Q: The target is a DUF3303 domain-containing protein from Alphaproteobacteria, possibly one domain of it: MLYHLKYVLYDDKKLAAQEYYKNMTQEERDGEFPEGVTKIARVHNSASGYGYVIVDAESHEKLHGFMMSWAPMCTFPQVEAMIDDEGLLKVI

The starting nanobody, numbered sequentially along its chain, is: EVQLVESGGGLVQAGESLRLSCAASGSLLRYIGPGWYRQPPGKQREGVAAINMFNRTKYAESVKGRFAISKANAKNTVYLQMNSLRPEDTAVYYCKVEDLDNEYWGQGTQVTVSS

Backbone model:
């Protein structure tokens, strides 16, 4: 199931959150997308401290598990269910 | 400010097990890097086990396969299961959490492993 997410870093924590992520080892970053959540794309507006992620999640609960792992750093004010071109052709 | 209280320490024989608990005064969801640290007699505090923000665990080489860290967010508690204890595991054990600004430490619990 495809989802389009907007993340927003906490206003007073933007630089601290970016520094924390920068200092993670590759081994730590390898766990970023848990089992059942696959990153399709991610883009960042680094200056404003927000970005967009497209993920393929196996379940609603696994999607929420992914989002809640980021709770110390950001909120997700937009969480939208999406379909790709193949999915669109099945429903129109 | 979160308060952390460790419990479950004590005196045990080599080869025995202990489970340490660390109770947080508030939600653990607000914090990253819950972990266990220890200070052996006459030595500096050292890392034992931690859970990163992506729920991945990390262990000191000396405790791999013997110790297991876990957390129960519903209980605001972090655990350390310590199996096959050795005299060199004797230390004061501390739990820690952090946010992006600060570290927060418990008062510690003594673990003594006799031969």
């Amino acid at each position: 199931m495809l989802y389009h997410l907007k993340y927003v870093l906490y206003d007073d924590k933007k630089l601290a959150a970016q520094e924390y992520y920068k200092n993670m080892t590759q081994e730590e970053r390898d766990g970023e997308f848990p089992e059942g959540v696959t990153k399709i794309a991610r883009v960042h507006n680094s200056a404003s401290g927000y970005g967009y992620v497209i993920v393929d999640a196996e379940s609603h609960e696994k999607l929420h598990g992914f989002m809640m792992s980021w709770a110390p750093m950001c909120t997700f004010p937009q969480v939208e269910a999406m379909i790709d071109d193949e999915g669109l052709l099945k429903v129109i | 400010e979160v308060q952390l209280v460790e419990s479950g320490g004590g005196l045990v024989q080599a080869g025995e097990s202990l489970r340490l608990s660390c109770a947080a005064s508030g939600s653990l969801l607000r914090y990253i890097g819950p972990g266990w640290y220890r200070q052996p007699p006459g030595k500096q505090r050292e890392g034992v086990a931690a859970i990163n923000m992506f729920n991945r665990t990390k262990y000191a080489e000396s405790v791999k396969g013997r110790f297991a860290i876990s957390k129960a967010n519903a209980k605001n508690t972090v655990y350390l299961q310590m199996n096959s204890l050795r005299p060199e595991d004797t230390a004061v054990y501390y739990c820690k959490v952090e946010d992006l600004d600060n570290e927060y430490w418990g008062q510690g619990t003594q673990v003594t492993v006799s031969s």

A: All structures and binding outcomes here are computational predictions, not measurements.

Q: The first candidate carries p.Leu29Ser in CDR1 and p.Arg56Gln in CDR2. Leu29 grazes target Met68, Ala71 and Pro72, while Arg56 rests on target Gly31. What happens?

A: The calculation rates it about level with the parent, the best design so far, which stays. Ser29 grazes the same residues, Gln56 hydrogen-bonds to the target's Glu27 backbone, and binder Phe54 gains contact with target Glu28. These changes apparently add little overall.

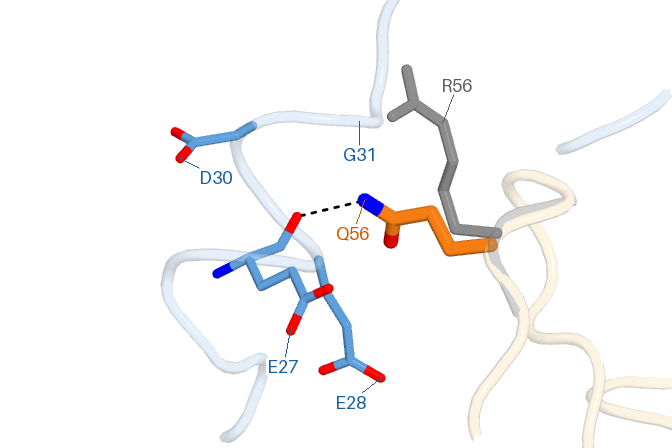
p.Arg56Gln near target Glu27 and Gly31, with the old side chain gray, the new one orange and target residues blue. Only one of the repeated predictions is pictured each time, with dashes for its possible hydrogen bonds; only those that persist from model to model count as bonds in the text.

Q: What about p.Ile32Val with p.Arg56His? Ile32, in CDR1, lies against target Tyr20 and Pro72, and Arg56 against Gly31.

A: The calculation favors this pair, making it the parent. Val32 keeps both contacts, and binder Met53 gains target Pro72. His56 packs against the target's helical Glu27 and Glu28 and hydrogen-bonds to the Glu27 backbone. A compact polar ring may suit that surface, though neither replacement is isolated.

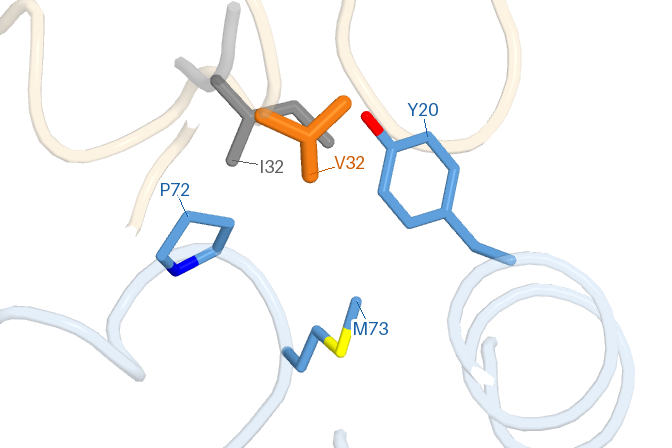
p.Ile32Val beside target Tyr20, Pro72 and Met73.

Q: Next come p.Tyr31Ile, p.Phe54Ala and p.Asp101Tyr. Tyr31 brushes target Pro72, Phe54 packs against target Met24, Gly31, Glu32 and Trp70, and Asp101 in CDR3 forms a salt bridge with target Lys13.

A: They are strongly disfavored, with no reliable binding arrangement predicted. Losing both a broadly packed ring and a charge pair is a plausible cause.

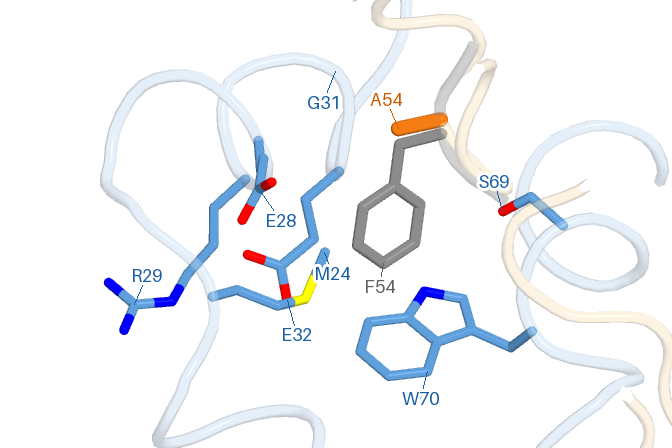
p.Phe54Ala laid onto the parent's pose, near target Met24, Gly31, Glu32 and Trp70.

Q: How do p.Val32Ile and p.His56Lys fare? Val32 touches target Tyr20 and Pro72, and His56 engages Glu27 and Glu28.

A: The calculation disfavors them. Ile32 keeps the same partners, but Lys56 trades histidine's contacts for target Asp30, and binder Met53 loses Pro72. This roughly undoes the earlier gains, suggesting that positive charge at 56 is not enough, even beside acidic residues.

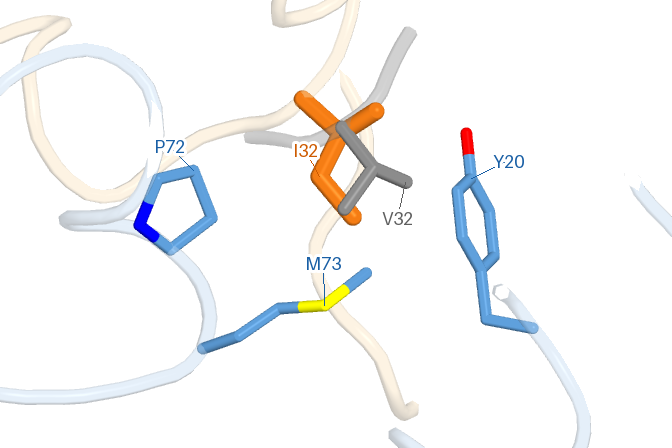
p.Val32Ile beside target Tyr20, Pro72 and Met73.

Q: And p.Lys58Ser alone? Lys58, in CDR2, forms a salt bridge with target Glu28.

A: It is disfavored. Ser58 makes no lasting contact, and binder Asn52 and His56 lose their hydrogen bonds to the target backbone. New packing by binder Leu29, Arg30 and Asn52 does not compensate. The salt bridge probably helps hold the whole loop in place.

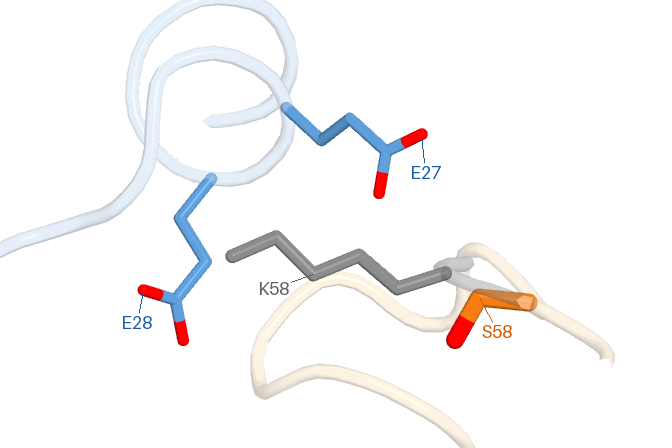
p.Lys58Ser near target Glu27 and Glu28.

Q: Consider p.Arg30Lys, p.Phe54Tyr and p.Leu100Asp. Arg30 skims target Pro72, Phe54 occupies its site by Met24 and Trp70, and Leu100 in CDR3 covers target Ala16, Ala17, Tyr20 and Met73.

A: The calculation strongly disfavors the combination and cannot place it confidently. Aspartate on a largely nonpolar patch is a likely cost, and tyrosine's hydroxyl may add another.

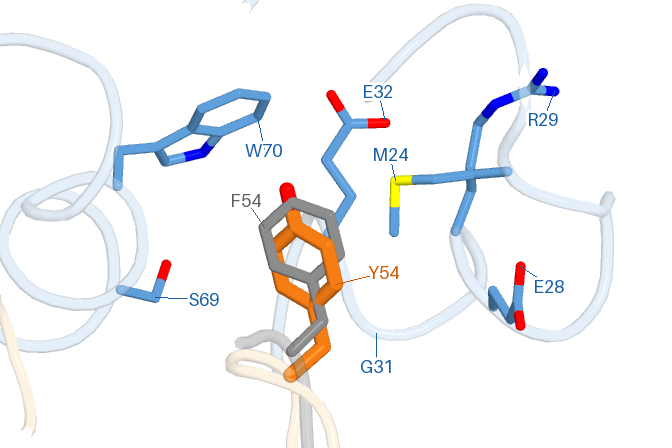
p.Phe54Tyr laid onto the parent's pose, near target Met24, Gly31, Glu32 and Trp70.

Q: What does p.Gly33Glu do? Gly33, in CDR1, only just reaches target Tyr20.

A: This one is favored and becomes the parent. Glu33 sits near target Glu28, where like charges should repel, so the contacts do not explain the gain.

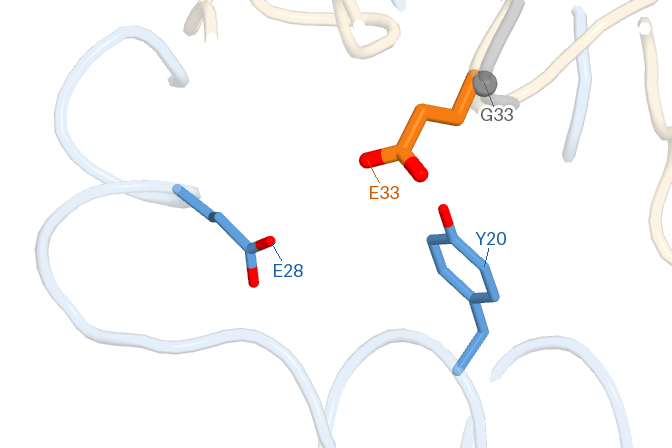
p.Gly33Glu near target Tyr20 and Glu28.

Q: Now take p.Asn52Tyr and p.Phe54His. Asn52 hydrogen-bonds to the target's Glu28 backbone, and Phe54 lies between Met24, Gly31, Glu32 and Trp70.

A: Strongly disfavored, this candidate has no dependable modelled complex. Tyrosine may be too bulky to preserve the hydrogen bond, and histidine too polar to stand in for phenylalanine.

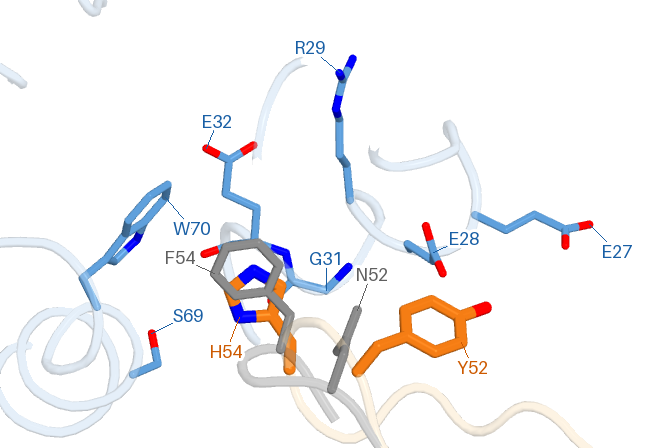
p.Asn52Tyr and p.Phe54His laid onto the parent's pose, near target Glu28, Gly31 and Trp70.

Q: What of p.Met53Asp with p.Leu100Val? Met53 contacts target Trp70, Pro72 and Met73, while Leu100 spans target Lys13, Ala16, Ala17, Tyr20 and Met73.

A: The pair is heavily disfavored, and its placement is uncertain. Aspartate would bring charge into a hydrophobic cluster, while valine may fall short of the target's helix.

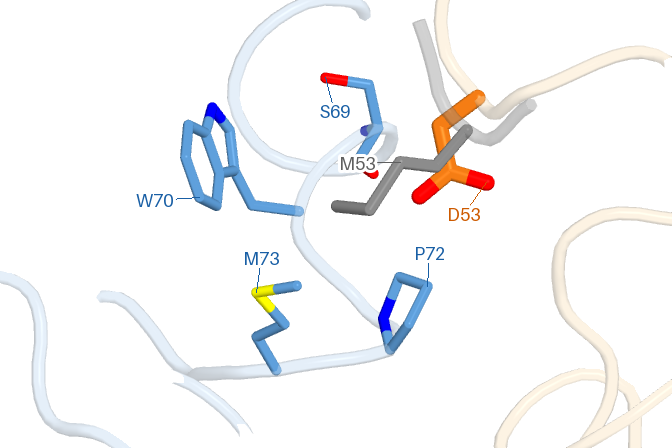
p.Met53Asp laid onto the parent's pose, beside target Trp70, Pro72 and Met73.

Q: Another candidate combines p.Tyr31Ser, p.Lys58Ala and p.Asp101Gly. Tyr31 lightly touches target Pro72, and Lys58 and Asp101 pair with target Glu28 and Lys13, respectively.

A: The calculation disfavors it sharply and finds no convincing fit. Both salt bridges are removed, which probably matters, since replacing Lys58 alone already carries a predicted cost.

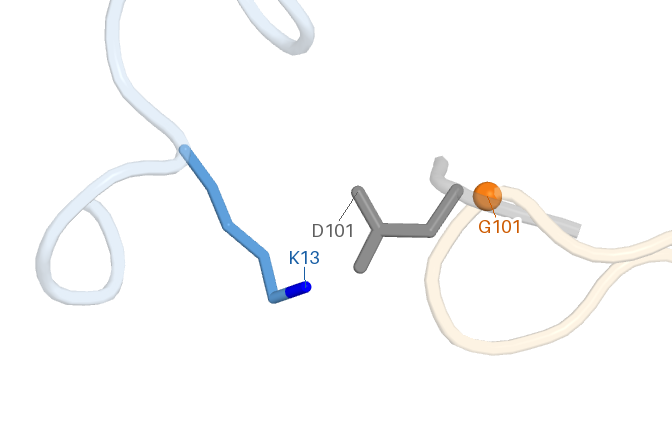
p.Asp101Gly laid onto the parent's pose, near target Lys13.

Q: How about p.Glu33Pro and p.Glu98Ile? Glu33 is close to target Glu28, and Glu98 in CDR3 grazes target Tyr20.

A: They are strongly disfavored. Pro33 has no steady contact, and binder Val32 loses Pro72. Yet Ile98 packs on Tyr20, binder Leu29 and Arg30 reach target Met68 and Tyr10, and binder Asp99 gains a backbone hydrogen bond to Lys13. The contacts hardly explain so large a drop, though proline may distort CDR1.

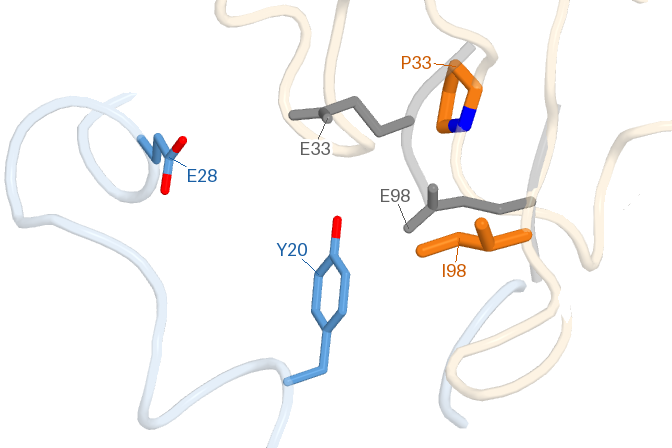
p.Glu33Pro and p.Glu98Ile near target Tyr20 and Glu28.

Q: Then there is p.Phe54Asp with p.Asp101Glu. Phe54 sits against target Met24, Gly31, Glu32 and Trp70, and Asp101 pairs with Lys13.

A: These are disfavored by a wide margin, without a trustworthy structure. Glu101 preserves the charge, so suspicion falls more on Asp54, which would replace a nonpolar ring with an acid near target Glu32.

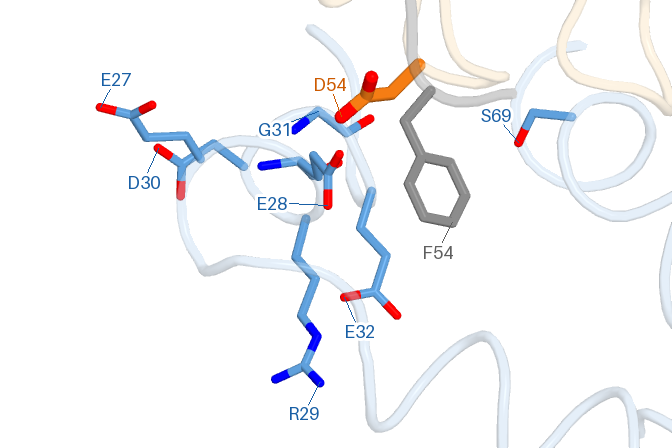
p.Phe54Asp laid onto the parent's pose, near target Glu28, Gly31 and Glu32.

Q: What follows from p.Leu29Met, p.Arg30Ile and p.His56Arg? Leu29 brushes target Met68, Ala71 and Pro72, Arg30 brushes Pro72, and His56 holds Glu27 and Glu28.

A: The calculation strongly disfavors the trio and leaves its position unresolved. Losing histidine's contacts may contribute, but the starting design accommodates Arg56, so that is unlikely to be the whole cause.

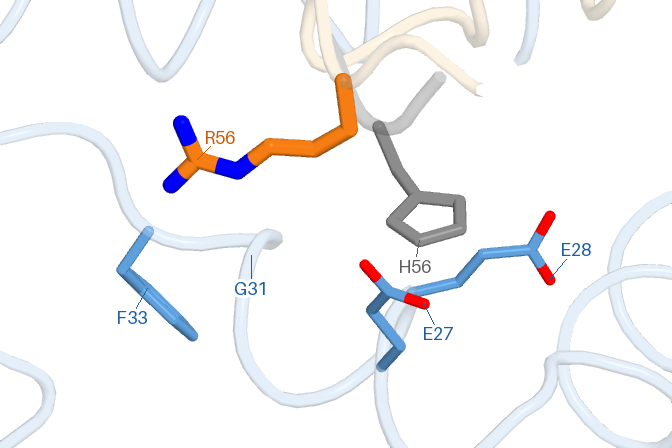
p.His56Arg near target Glu27, Glu28 and Gly31.

Q: Next are p.Leu29Phe, p.Val32Leu and p.Asn102Asp. Leu29 skims target Met68, Ala71 and Pro72, Val32 meets Tyr20 and Pro72, and Asn102 in CDR3 has no stable target contact.

A: Favored by the calculation, this becomes the parent. Phe29 packs against Met68, and Leu32 adds target Met73 to valine's partners. Asp102 stays out of steady contact, and binder Leu100 loses Tyr20. The larger hydrophobic side chains probably cover this patch better, though the credit cannot be divided.

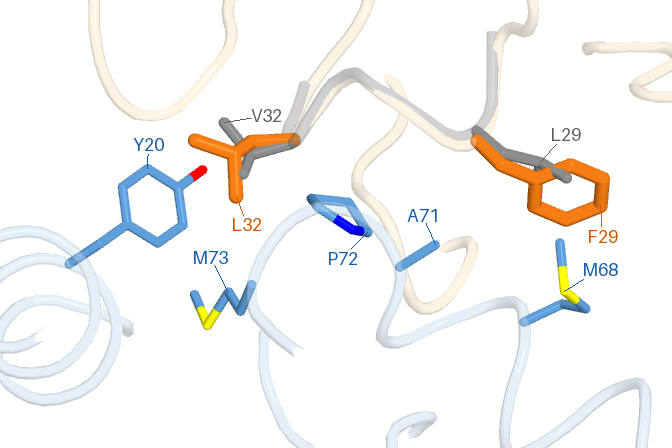
p.Leu29Phe and p.Val32Leu beside target Tyr20, Met68, Pro72 and Met73.

Q: What about p.Leu32Ile, p.Phe54Tyr and p.Leu100Ala? Leu32 touches target Tyr20, Pro72 and Met73, Phe54 adjoins Met24 and Trp70, and Leu100 covers Lys13, Ala16 and Ala17.

A: The set is strongly disfavored, and no clear docking emerges. Alanine would give up most of leucine's packing, and Tyr54 may again fit poorly.

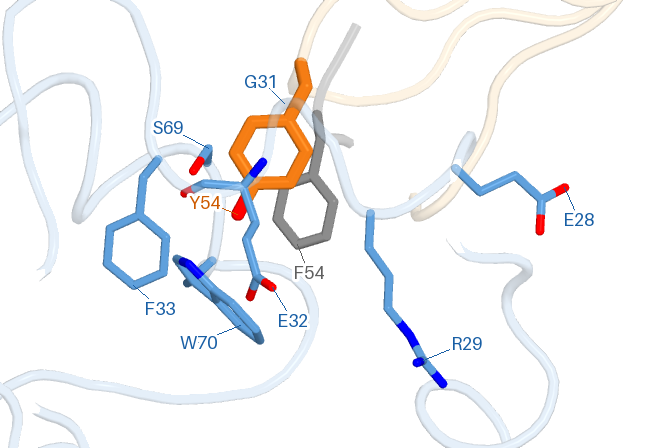
p.Phe54Tyr laid onto the parent's pose, near target Gly31, Glu32 and Trp70.

Q: And p.Leu32Ile with p.Phe54Arg? Leu32 rests on target Tyr20, Pro72 and Met73, and Phe54 on Met24, Gly31, Glu32 and Trp70.

A: The calculation weighs heavily against them and gives no credible complex. Earlier designs accommodate Ile32, so Arg54 is the likelier problem. Its flexible, charged side chain may pack poorly here despite the nearby acids.

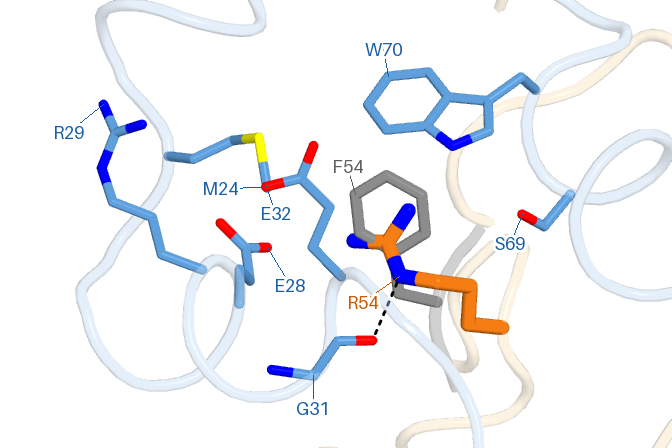
p.Phe54Arg near target Met24, Gly31, Glu32 and Trp70.

Q: How do p.Arg30Pro, p.His56Phe and p.Leu100Thr compare? Arg30 grazes target Pro72, His56 engages Glu27 and Glu28, and Leu100 lies on Lys13, Ala16 and Ala17.

A: They are strongly disfavored, with no secure placement. Phenylalanine's ring cannot make histidine's hydrogen bond, threonine offers less nonpolar surface, and proline restricts the loop. Any of these could contribute.

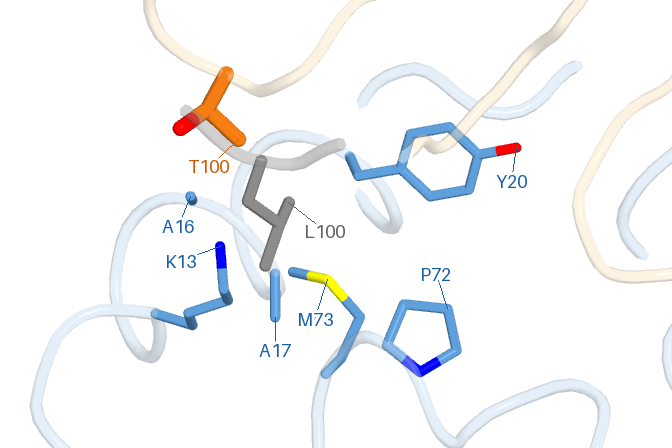
p.Leu100Thr near target Lys13, Ala16, Ala17 and Tyr20.

Q: Which design is best overall?

A: The one carrying p.Leu29Phe, p.Val32Leu and p.Asn102Asp, on top of the earlier p.Arg56His and p.Gly33Glu. The calculation strongly favors it over the start and models its interface confidently.

Its sequence is: EVQLVESGGGLVQAGESLRLSCAASGSLFRYLEPGWYRQPPGKQREGVAAINMFNHTKYAESVKGRFAISKANAKNTVYLQMNSLRPEDTAVYYCKVEDLDDEYWGQGTQVTVSS

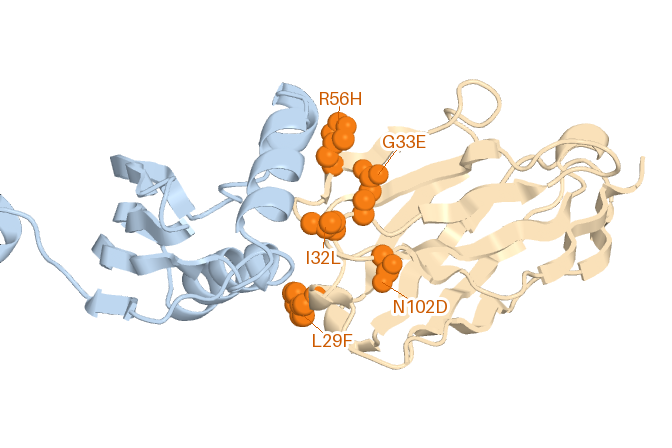
The final complex, with the target pale blue, the binder pale orange and side chains that differ from the start as orange spheres.

Q: What does this target want from a binder?

A: The predictions favor hydrophobic coverage: binder Phe29 on target Met68, Leu32 on Tyr20, Pro72 and Met73, Met53 on Trp70, Pro72 and Met73, Phe54 among Met24, Gly31, Glu32 and Trp70, and Leu100 on the helix bearing Ala16 and Ala17.

They also favor polar anchors: binder Asn52 and His56 hydrogen-bonding to the backbone of target Glu28 and Glu27, respectively, Lys58 pairing with Glu28, and Asp101 with Lys13. Glutamate is preferred to glycine at binder position 33, for unclear reasons.

The predictions argue against losing the salt bridges, placing charge at binder positions 53, 54 or 100, and shrinking Leu100. Every candidate that replaces Phe54 is strongly disfavored, even with another aromatic ring. Of these warnings, only the one about Lys58 rests on a single replacement, and the others are inferred from combinations.